Interviewer: The target is a putative glutathione-dependent formaldehyde-activating enzyme from leotiomyceta: MSLPLHPSLNNGITKGSANFSGGKLRCKCSSSPVEVTLAGNVAHNHACGCSKCWKPEGAIFSVIGVIPKEQVSVTANADKLYIVDESAAIQRHACSGCGVHLYGRIEKEHPFKGLDFVHTELSSEKGWQEPQFAAFVSSIIEQGFDPSKMDAVRAQFKSIGLETYDALNPPLMDAIASWTAQKAKI

The starting design is a 63-residue minibinder: GLTAEEERQRRRAQVRALAQRRVGRIMRKRVREENASPEETRELWRRLRKAVEKMVDTFEGEN

Structure prediction before any mutation:
């Protein structure tokens, strides 16, 4: 199997460190990079097939982790950031110079309000939680991926130890269901 | 392999099944713990059906 899933996945997964305490993300600009400081590790790190998530060139999937917004600070060149789509639930902040996304944030009424979404591959530090699963896997079809190759995609994830979901994994789906039931007064 | 439409239908079916199971568990727990009347139970079923379809239709994942 040799599909270009993501640079962090293509040659297997490097385990994170249980006590990893955070680090810095940088955009890919050669000068004056945007810098974002994370005060802790990410959780629920995963491959994502959603069309809205930033992907490095040539990757079929994004890799993205979750962190409370209070642990995320823009610490350099904030003026280069812009919000890709202000109408979206996730407010994705991208560098105007190189286009990479530094963080996404949910401020609106939503099951995941107060969380940020980040790409730890933008960090030079080692120890970040490794990817745990693949989400929105079939969504790549809507982006032009050949549907006849979907079995190969799922098999390649399985071969590196990641379960695949067309939505989110069970714990995150449970969180959404609980929030939805509360809002519907169930 | 599946066609593009078949993959979309598979995704929707998976989301619906998960939503039915998870929201249904919450509803059944409430019915049991509150000794819901038949009328209250019927109303909770109506809300469950609406909530499940909302999850299927407006589910954004990480969005």
């Amino acid at each position: 199997m040799s599909l270009p899933l993501h640079p962090s996945l293509n040659n297997g997964i490097t385990k994170g460190s249980a006590n990893f305490s955070g680090g810095k993300l940088r955009c890919k600009c050669s000068s004056s990079p945007v810098e974002v400081t994370l005060a802790g590790n990410v959780a629920h790190n995963h491959a994502c097939g959603c069309s809205k998530c930033w992907k490095p060139e040539g990757a079929i999937f994004s890799v993205i982790g979750v962190i409370p917004k209070e642990q995320v600070s823009v610490t350099a060149n904030a003026d280069k950031l812009y919000i890709v789509d202000e109408s979206a639930a996730i407010q994705r902040h991208a560098c105007s110079g190189c286009g990479v996304h530094l963080y996404g944030r949910i401020e609106k009424e939503h099951p995941f309000k107060g969380l940020d979404f980040v790409h730890t591959e933008l960090s030079s530090e080692k120890g970040w939680q490794e990817p745990q699963f693949a989400a929105f896997v079939s969504s790549i079809i809507e982006q032009g991926f050949d549907p006849s190759k979907m079995d190969a995609v799922r098999a390649q994830f399985k071969s590196i130890g990641l379960e695949t979901y067309d939505a989110l994994n069970p714990p995150l789906m449970d969180a959404i269901a609980s929030w939805t039931a509360q809002k519907a007064k169930i | 392999g599946l066609t593009a439409e078949e993959e979309r239908q598979r995704r929707r079916a998976q989301v619906r099944a998960l939503a039915q199971r998870r929201v249904g568990r919450i509803m059944r727990k409430r019915v049991r713990e509150e000794n819901a009347s038949p009328e209250e139970t019927r109303e909770l079923w109506r809300r469950l059906r609406k909530a499940v379809e909302k999850m299927v239709d407006t589910f954004e994942g990480e969005n």

Where do they meet?

Designer: The binder lays two helices across a site that includes the target's helical stretches S138 to E142 and M173 to A184, along with loop residues such as F136, D166, K185 and I186. Every structure and binding outcome here is computed, not measured.

Interviewer: The first candidate carries R30A, in the binder's first helix. What happens?

Designer: It is expected to be a far weaker binder than the start. R30 hydrogen-bonds to the backbone of target K185 and rests against I186. Alanine has neither the reach nor a side-chain donor, and no reliable placement emerges for this candidate. The start remains the running best.

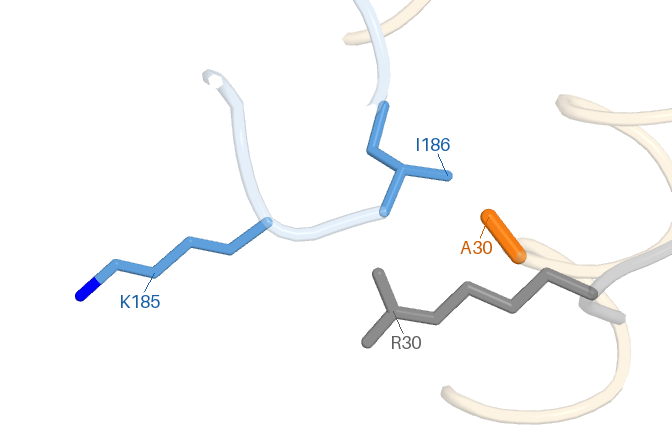
Binder mutation R30A beside target K185 and I186, with the old side chain gray, the new one orange and the target residues blue. In every panel, a dashed line is a polar contact in that particular model; some don't hold up in repeat predictions, and the text doesn't count them.

Interviewer: What about V23I, in the same helix?

Designer: A much stronger binder is expected, and it becomes the running best. Valine touches target A177, while isoleucine, one carbon larger, also reaches T180 and A181. Binder M55 gives up its contact with T180, but better filling of the space against this helix probably outweighs that.

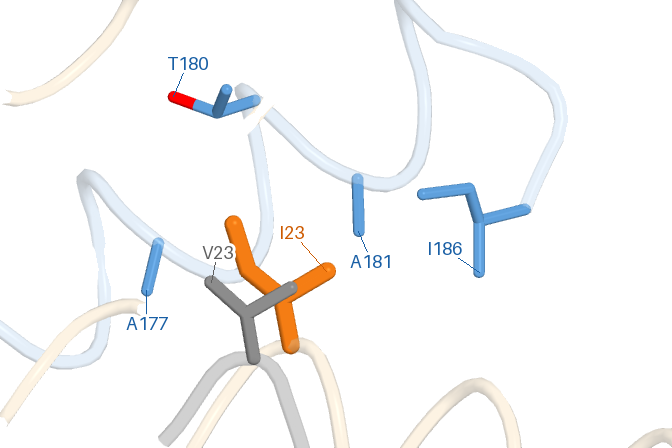
V23I with target A177, T180, A181 and I186.

Interviewer: With I23 in place, how does L18S do?

Designer: That candidate is expected to be a far weaker binder, so L18 stays. Both side chains touch target M173 from the first helix, but with the small, polar serine the binder shifts. Its R11 loses bonds to target S139 and E142, and its I23 leaves A177. New contacts elsewhere apparently fail to compensate.

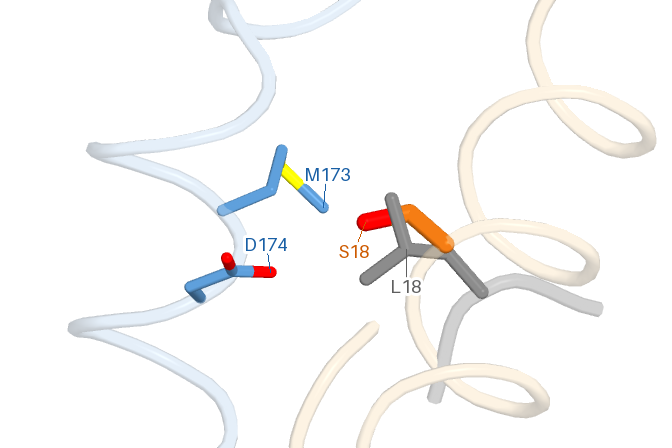
L18S with target M173 and D174.

Interviewer: And E7V, early in the first helix?

Designer: This one is expected to be a stronger binder, and the mutation is carried forward. Glutamate lies against target S138 and I141, close to the negative charge of D166. Valine keeps both contacts and adds target E142. Relief of charge repulsion is a plausible reason, as is a nonpolar neighbour for I141.

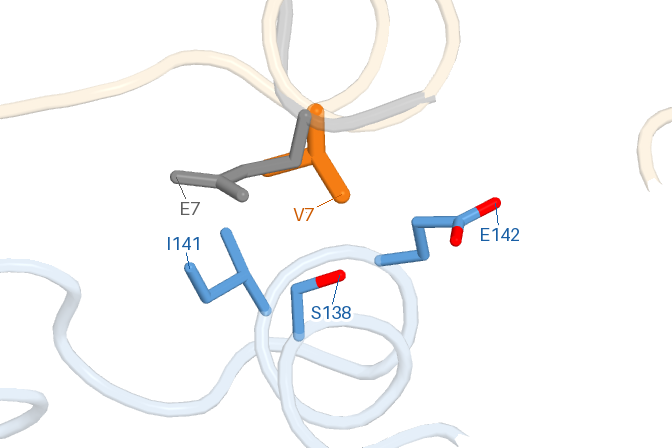
E7V with target S138, I141 and E142.

Interviewer: What comes of pairing Q14M with I26R?

Designer: It is expected to bind about as well as the running best, and neither is kept. In the first helix, M14 trades a hydrogen bond to target D166 for packing against D166 and A167. R26 retains target A181 and adds I186. The extra contacts bring no evident net benefit.

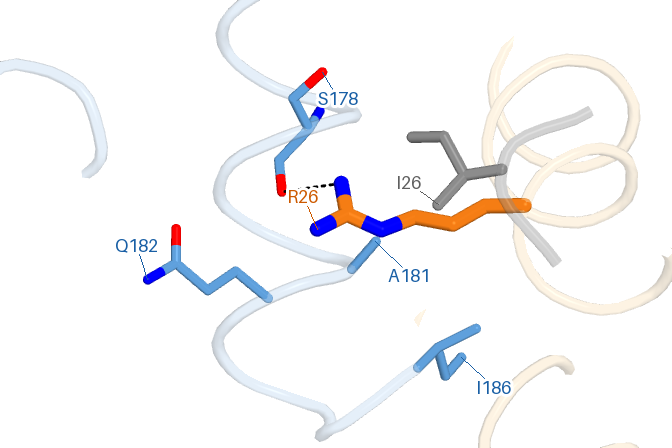
I26R with target S178, A181, Q182 and I186.

Interviewer: How about V15F together with I23S?

Designer: The pair is expected to make a much weaker binder and is dropped. Phenylalanine touches target M173, as valine does, while serine keeps A177 but loses T180, and the binder shifts position. Lost nonpolar bulk at 23 is a likely contributor, though the large ring at 15 could also matter.

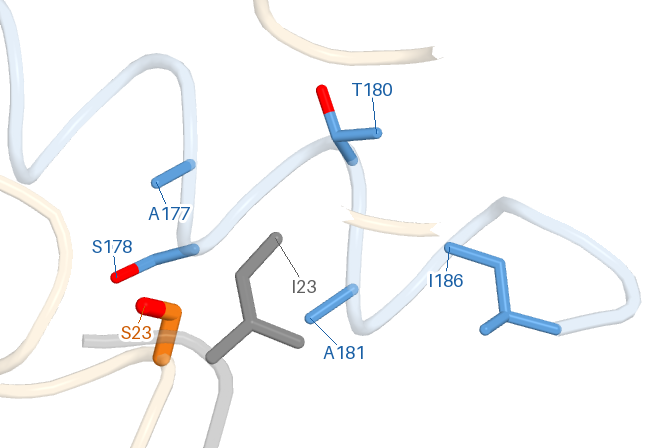
I23S with target A177, S178, T180, A181 and I186.

Interviewer: In the second helix, what does R47F do?

Designer: A far weaker binder is expected, so R47 stays. Arginine hydrogen-bonds to the backbone of target K185 and lies along K185 and I186. Phenylalanine cannot donate that bond and only grazes target A184 and K185. Binder R11 also loses its bond to target S139. The target's tail seems to suit long hydrogen-bond donors.

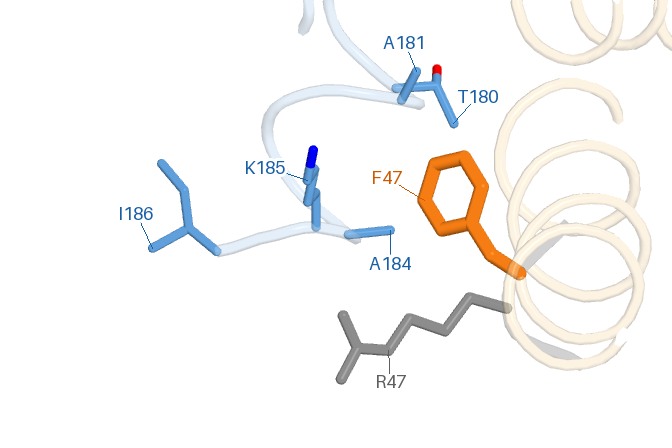
R47F with target T180, A181, A184, K185 and I186.

Interviewer: And R8Y with N63Y, at opposite ends of the chain?

Designer: Predicted binding is essentially unchanged, and the running best stands. Y8 gives up arginine's salt bridge to target E142. Y63, in the terminal loop, trades a hydrogen bond to E142 for a backbone hydrogen bond to target R92 and contact with F136. Gains and losses may cancel, or each may be small.

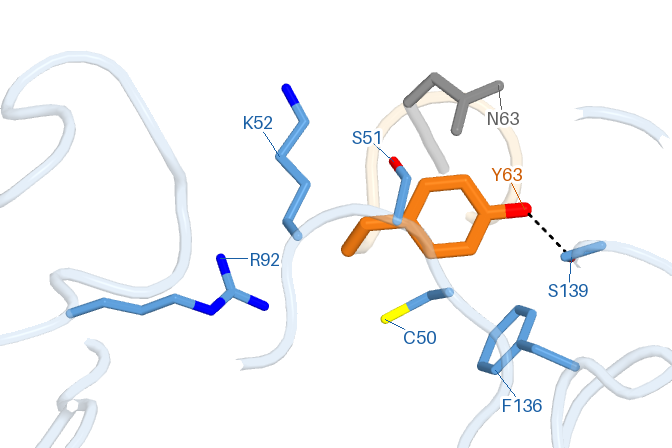
N63Y, with the old binder laid onto the new pose, near target C50, R92, F136 and S139.

Interviewer: What about V15M and L48V, one in each helix?

Designer: Together they are expected to give a weaker binder, so neither is kept. M15 adds target A167 to its M173 contact, and V48 sits more closely against I186. Elsewhere, binder V7 loses contact with target E142, R8 loses its salt bridge there, and F59 leaves A167. Those losses may explain it, but neither mutation can be singled out.

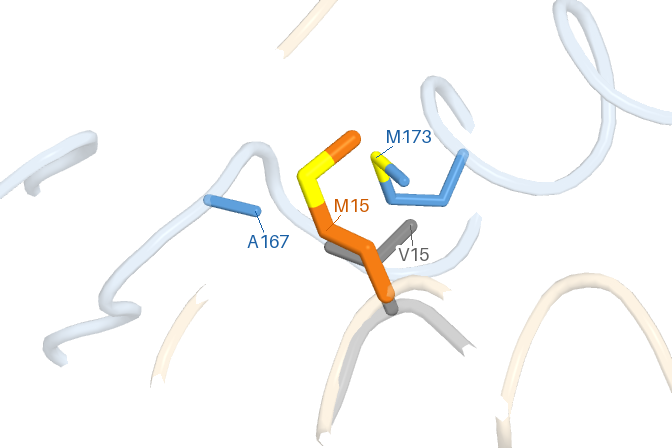
V15M with target A167 and M173.

Interviewer: How does R11E, in the first helix, fare?

Designer: It is expected to be a weaker binder, and R11 is retained. Arginine forms a salt bridge with target E142, hydrogen-bonds to S139 and touches D166. Glutamate finds hydrogen bonds to target S138 and the S139 backbone, but puts a negative charge beside E142. This acidic patch appears to prefer a positive partner.

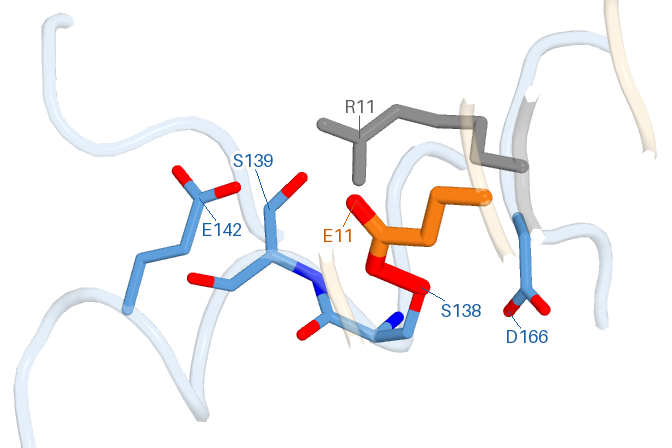
R11E with target S138, S139, E142 and D166.

Interviewer: Suppose I23S is combined with R30Q?

Designer: The expectation is a much weaker binder, leaving the running best as it is. Serine touches target A177 and A181 but loses T180. Glutamine reaches target K185, without arginine's backbone hydrogen bond or its contact with I186. Both losses probably matter, though their shares cannot be separated.

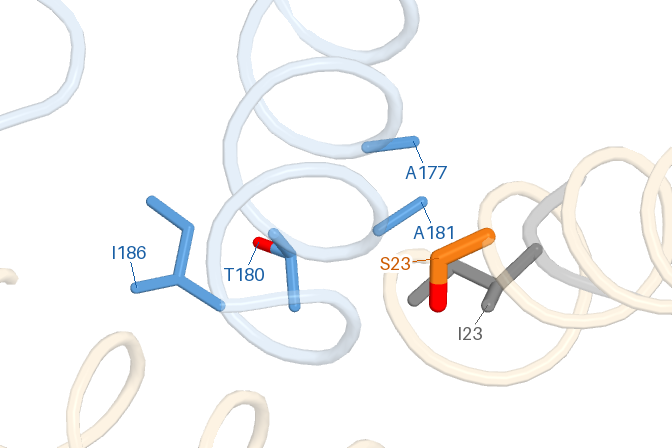
I23S with target A177, T180, A181 and I186.

Interviewer: What does E62R do at the end of the second helix?

Designer: Neither a stronger nor a weaker binder is expected, and it is not adopted. Glutamate lies against target C50 and F136, whereas arginine only brushes target K52 and R92. That suggests neither charged side chain contributes much here.

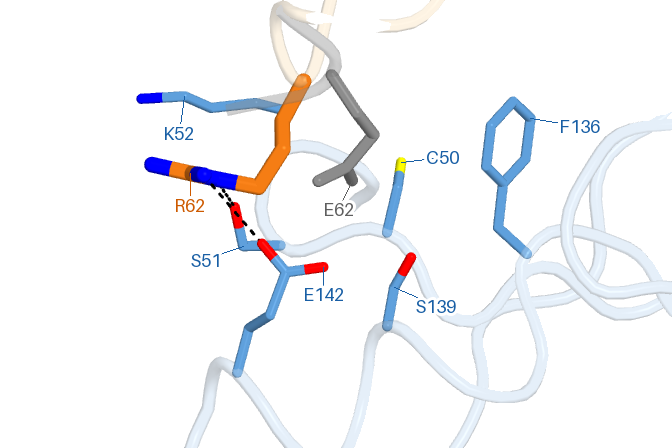
E62R with target C50, S51, K52, F136, S139 and E142.

Interviewer: And R30D?

Designer: This candidate is expected to be a far weaker binder and is set aside. As with alanine, no dependable bound arrangement emerges, so there are no new contacts to read. Short, negative aspartate presumably cannot replace arginine's hydrogen bond to the target K185 backbone or its packing against I186.

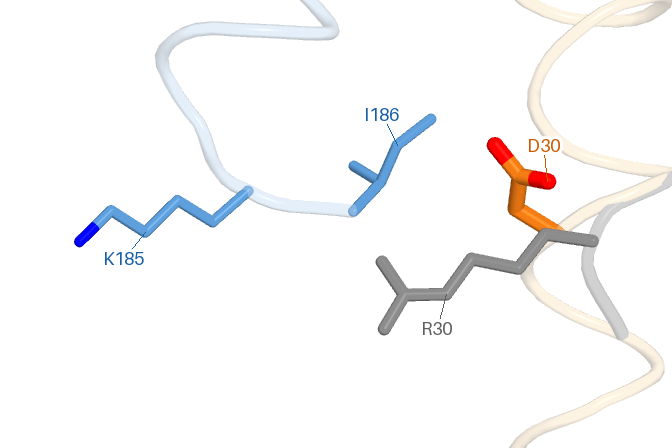
R30D with target K185 and I186.

Interviewer: What about E62L with N63Q?

Designer: They are expected to make a stronger binder, which becomes the running best. Leucine moves to target H110 and F112, whose rings suit a nonpolar neighbour. Q63 takes over the contacts with target C50 and F136, and hydrogen-bonds to S139 in place of E142. Binder K54 and M55 also gain target T180, and T58 gains P111, although F59 loses L168 and I176. The two mutations may complement each other, so the credit belongs to the pair.

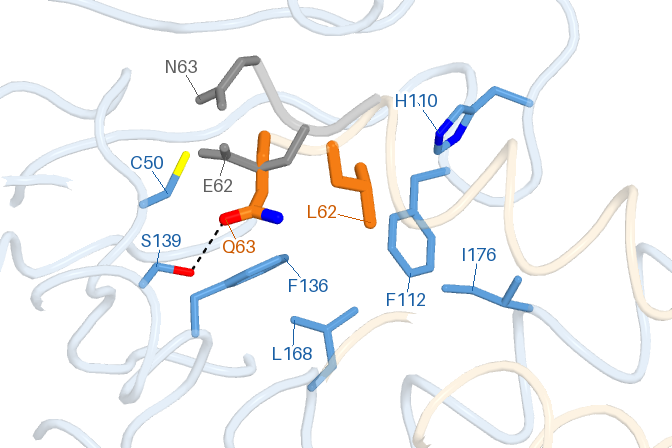
E62L and N63Q, with the old binder laid onto the new pose, near target C50, H110, F112, F136 and S139.

Interviewer: On that background, how do L18S and F59V do together?

Designer: A stronger binder is expected, and both are carried forward. S18 hardly reaches target M173. In the second helix, V59 keeps target F136 and M173 and exchanges A167 for I176. Binder R22 gains M173 and A177, and T58 gains I176.

Interviewer: How does that square with L18S on its own?

Designer: The surroundings differ at binder positions 7, 59, 62 and 63. Perhaps the smaller valine lets the helices settle so that R22 covers for the missing leucine. That is an inference, and nothing shows that serine itself helps.

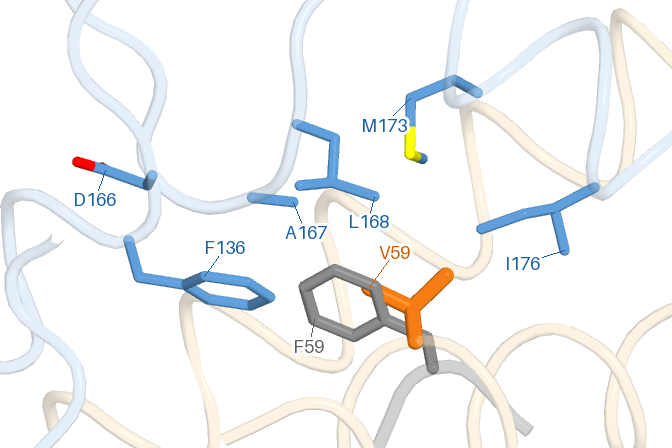
F59V with target F136, A167, L168, M173 and I176.

Interviewer: What does Q14M do alone?

Designer: It is expected to be a comparable binder, so Q14 stays. Glutamine now only skims target D166, while methionine settles against D166 and A167. As in the pairing with I26R, more contact here brings no predicted gain.

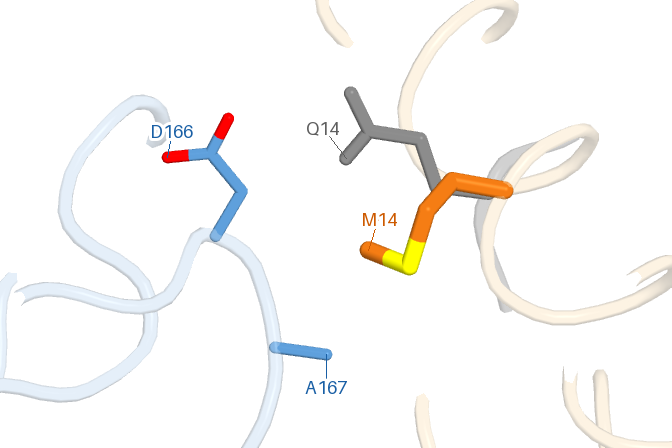
Q14M with target D166 and A167.

Interviewer: How about I23W?

Designer: Tryptophan is expected to give a far weaker binder, and I23 remains. It keeps target A177 and T180 and adds A181 and I186. However, binder R22 loses its packing against target M173 and D174, and R8 loses its salt bridge with E142. The ring may be too bulky to let the rest of the helix sit closely.

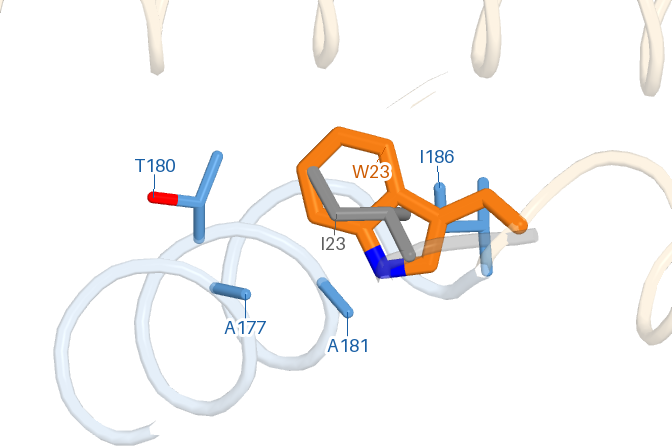
I23W with target A177, T180, A181 and I186.

Interviewer: And R8Q with I23M?

Designer: Expected binding is about level with the running best, so neither is adopted. Glutamine loses the salt bridge to target E142, while methionine keeps A177 and T180 and adds A181. A flexible nonpolar side chain seems acceptable at 23, although the two effects could offset each other.

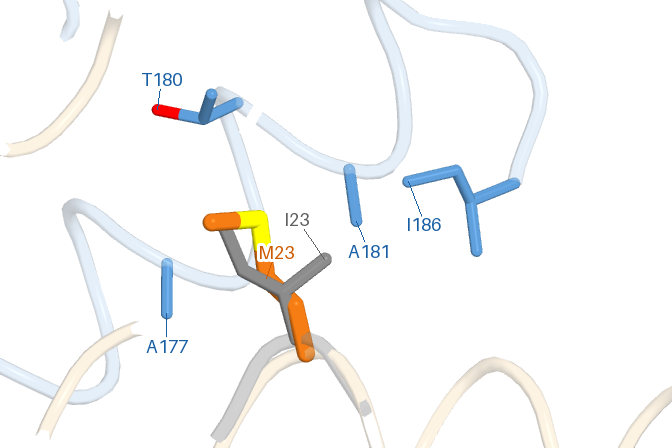
I23M with target A177, T180, A181 and I186.

Interviewer: Which candidate is best overall?

Designer: The one carrying E7V, L18S, V23I, F59V, E62L and N63Q. It is expected to be a far stronger binder than the start, and its interface is predicted with confidence. Its sequence is: GLTAEEVRQRRRAQVRASAQRRIGRIMRKRVREENASPEETRELWRRLRKAVEKMVDTVEGLQ

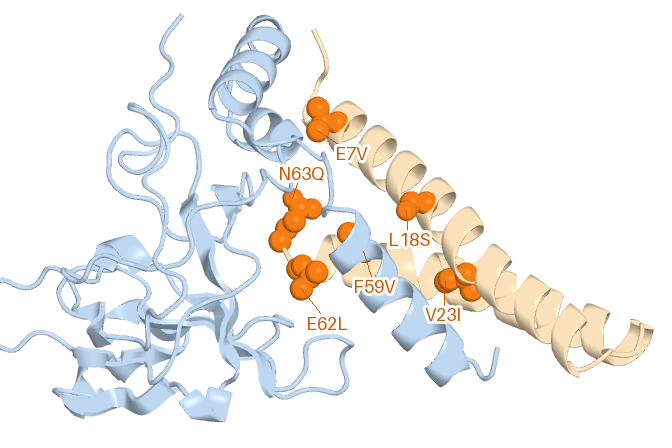
The whole final complex, with the target pale blue, the binder pale orange and the side chains that differ from the start as orange spheres.

Interviewer: So what does this target want from a binder?

Designer: The predictions favor arginines at binder positions 30 and 47, donating hydrogen bonds to the target backbone around K185, and another at 11, facing target E142. Binder R22 pairs with target D174, though no mutation tests it. At 23 they favor a medium-sized nonpolar side chain such as isoleucine against target A177 and T180, and at 7, valine over glutamate.

Along the second helix, binder M55 and V59 cover target M173 and I176, with V59 supported only alongside S18. Likewise, L62 and Q63 are favored as a pair, meeting the target's H110, F112 and F136 rings and S139.

The predictions argue against replacing the arginines at 30 and 47, putting negative charge at 7 or 11, or using serine or tryptophan at 23. Serine at 18 depends on its surroundings, and added contact at one position is worth little if it loosens the interface elsewhere.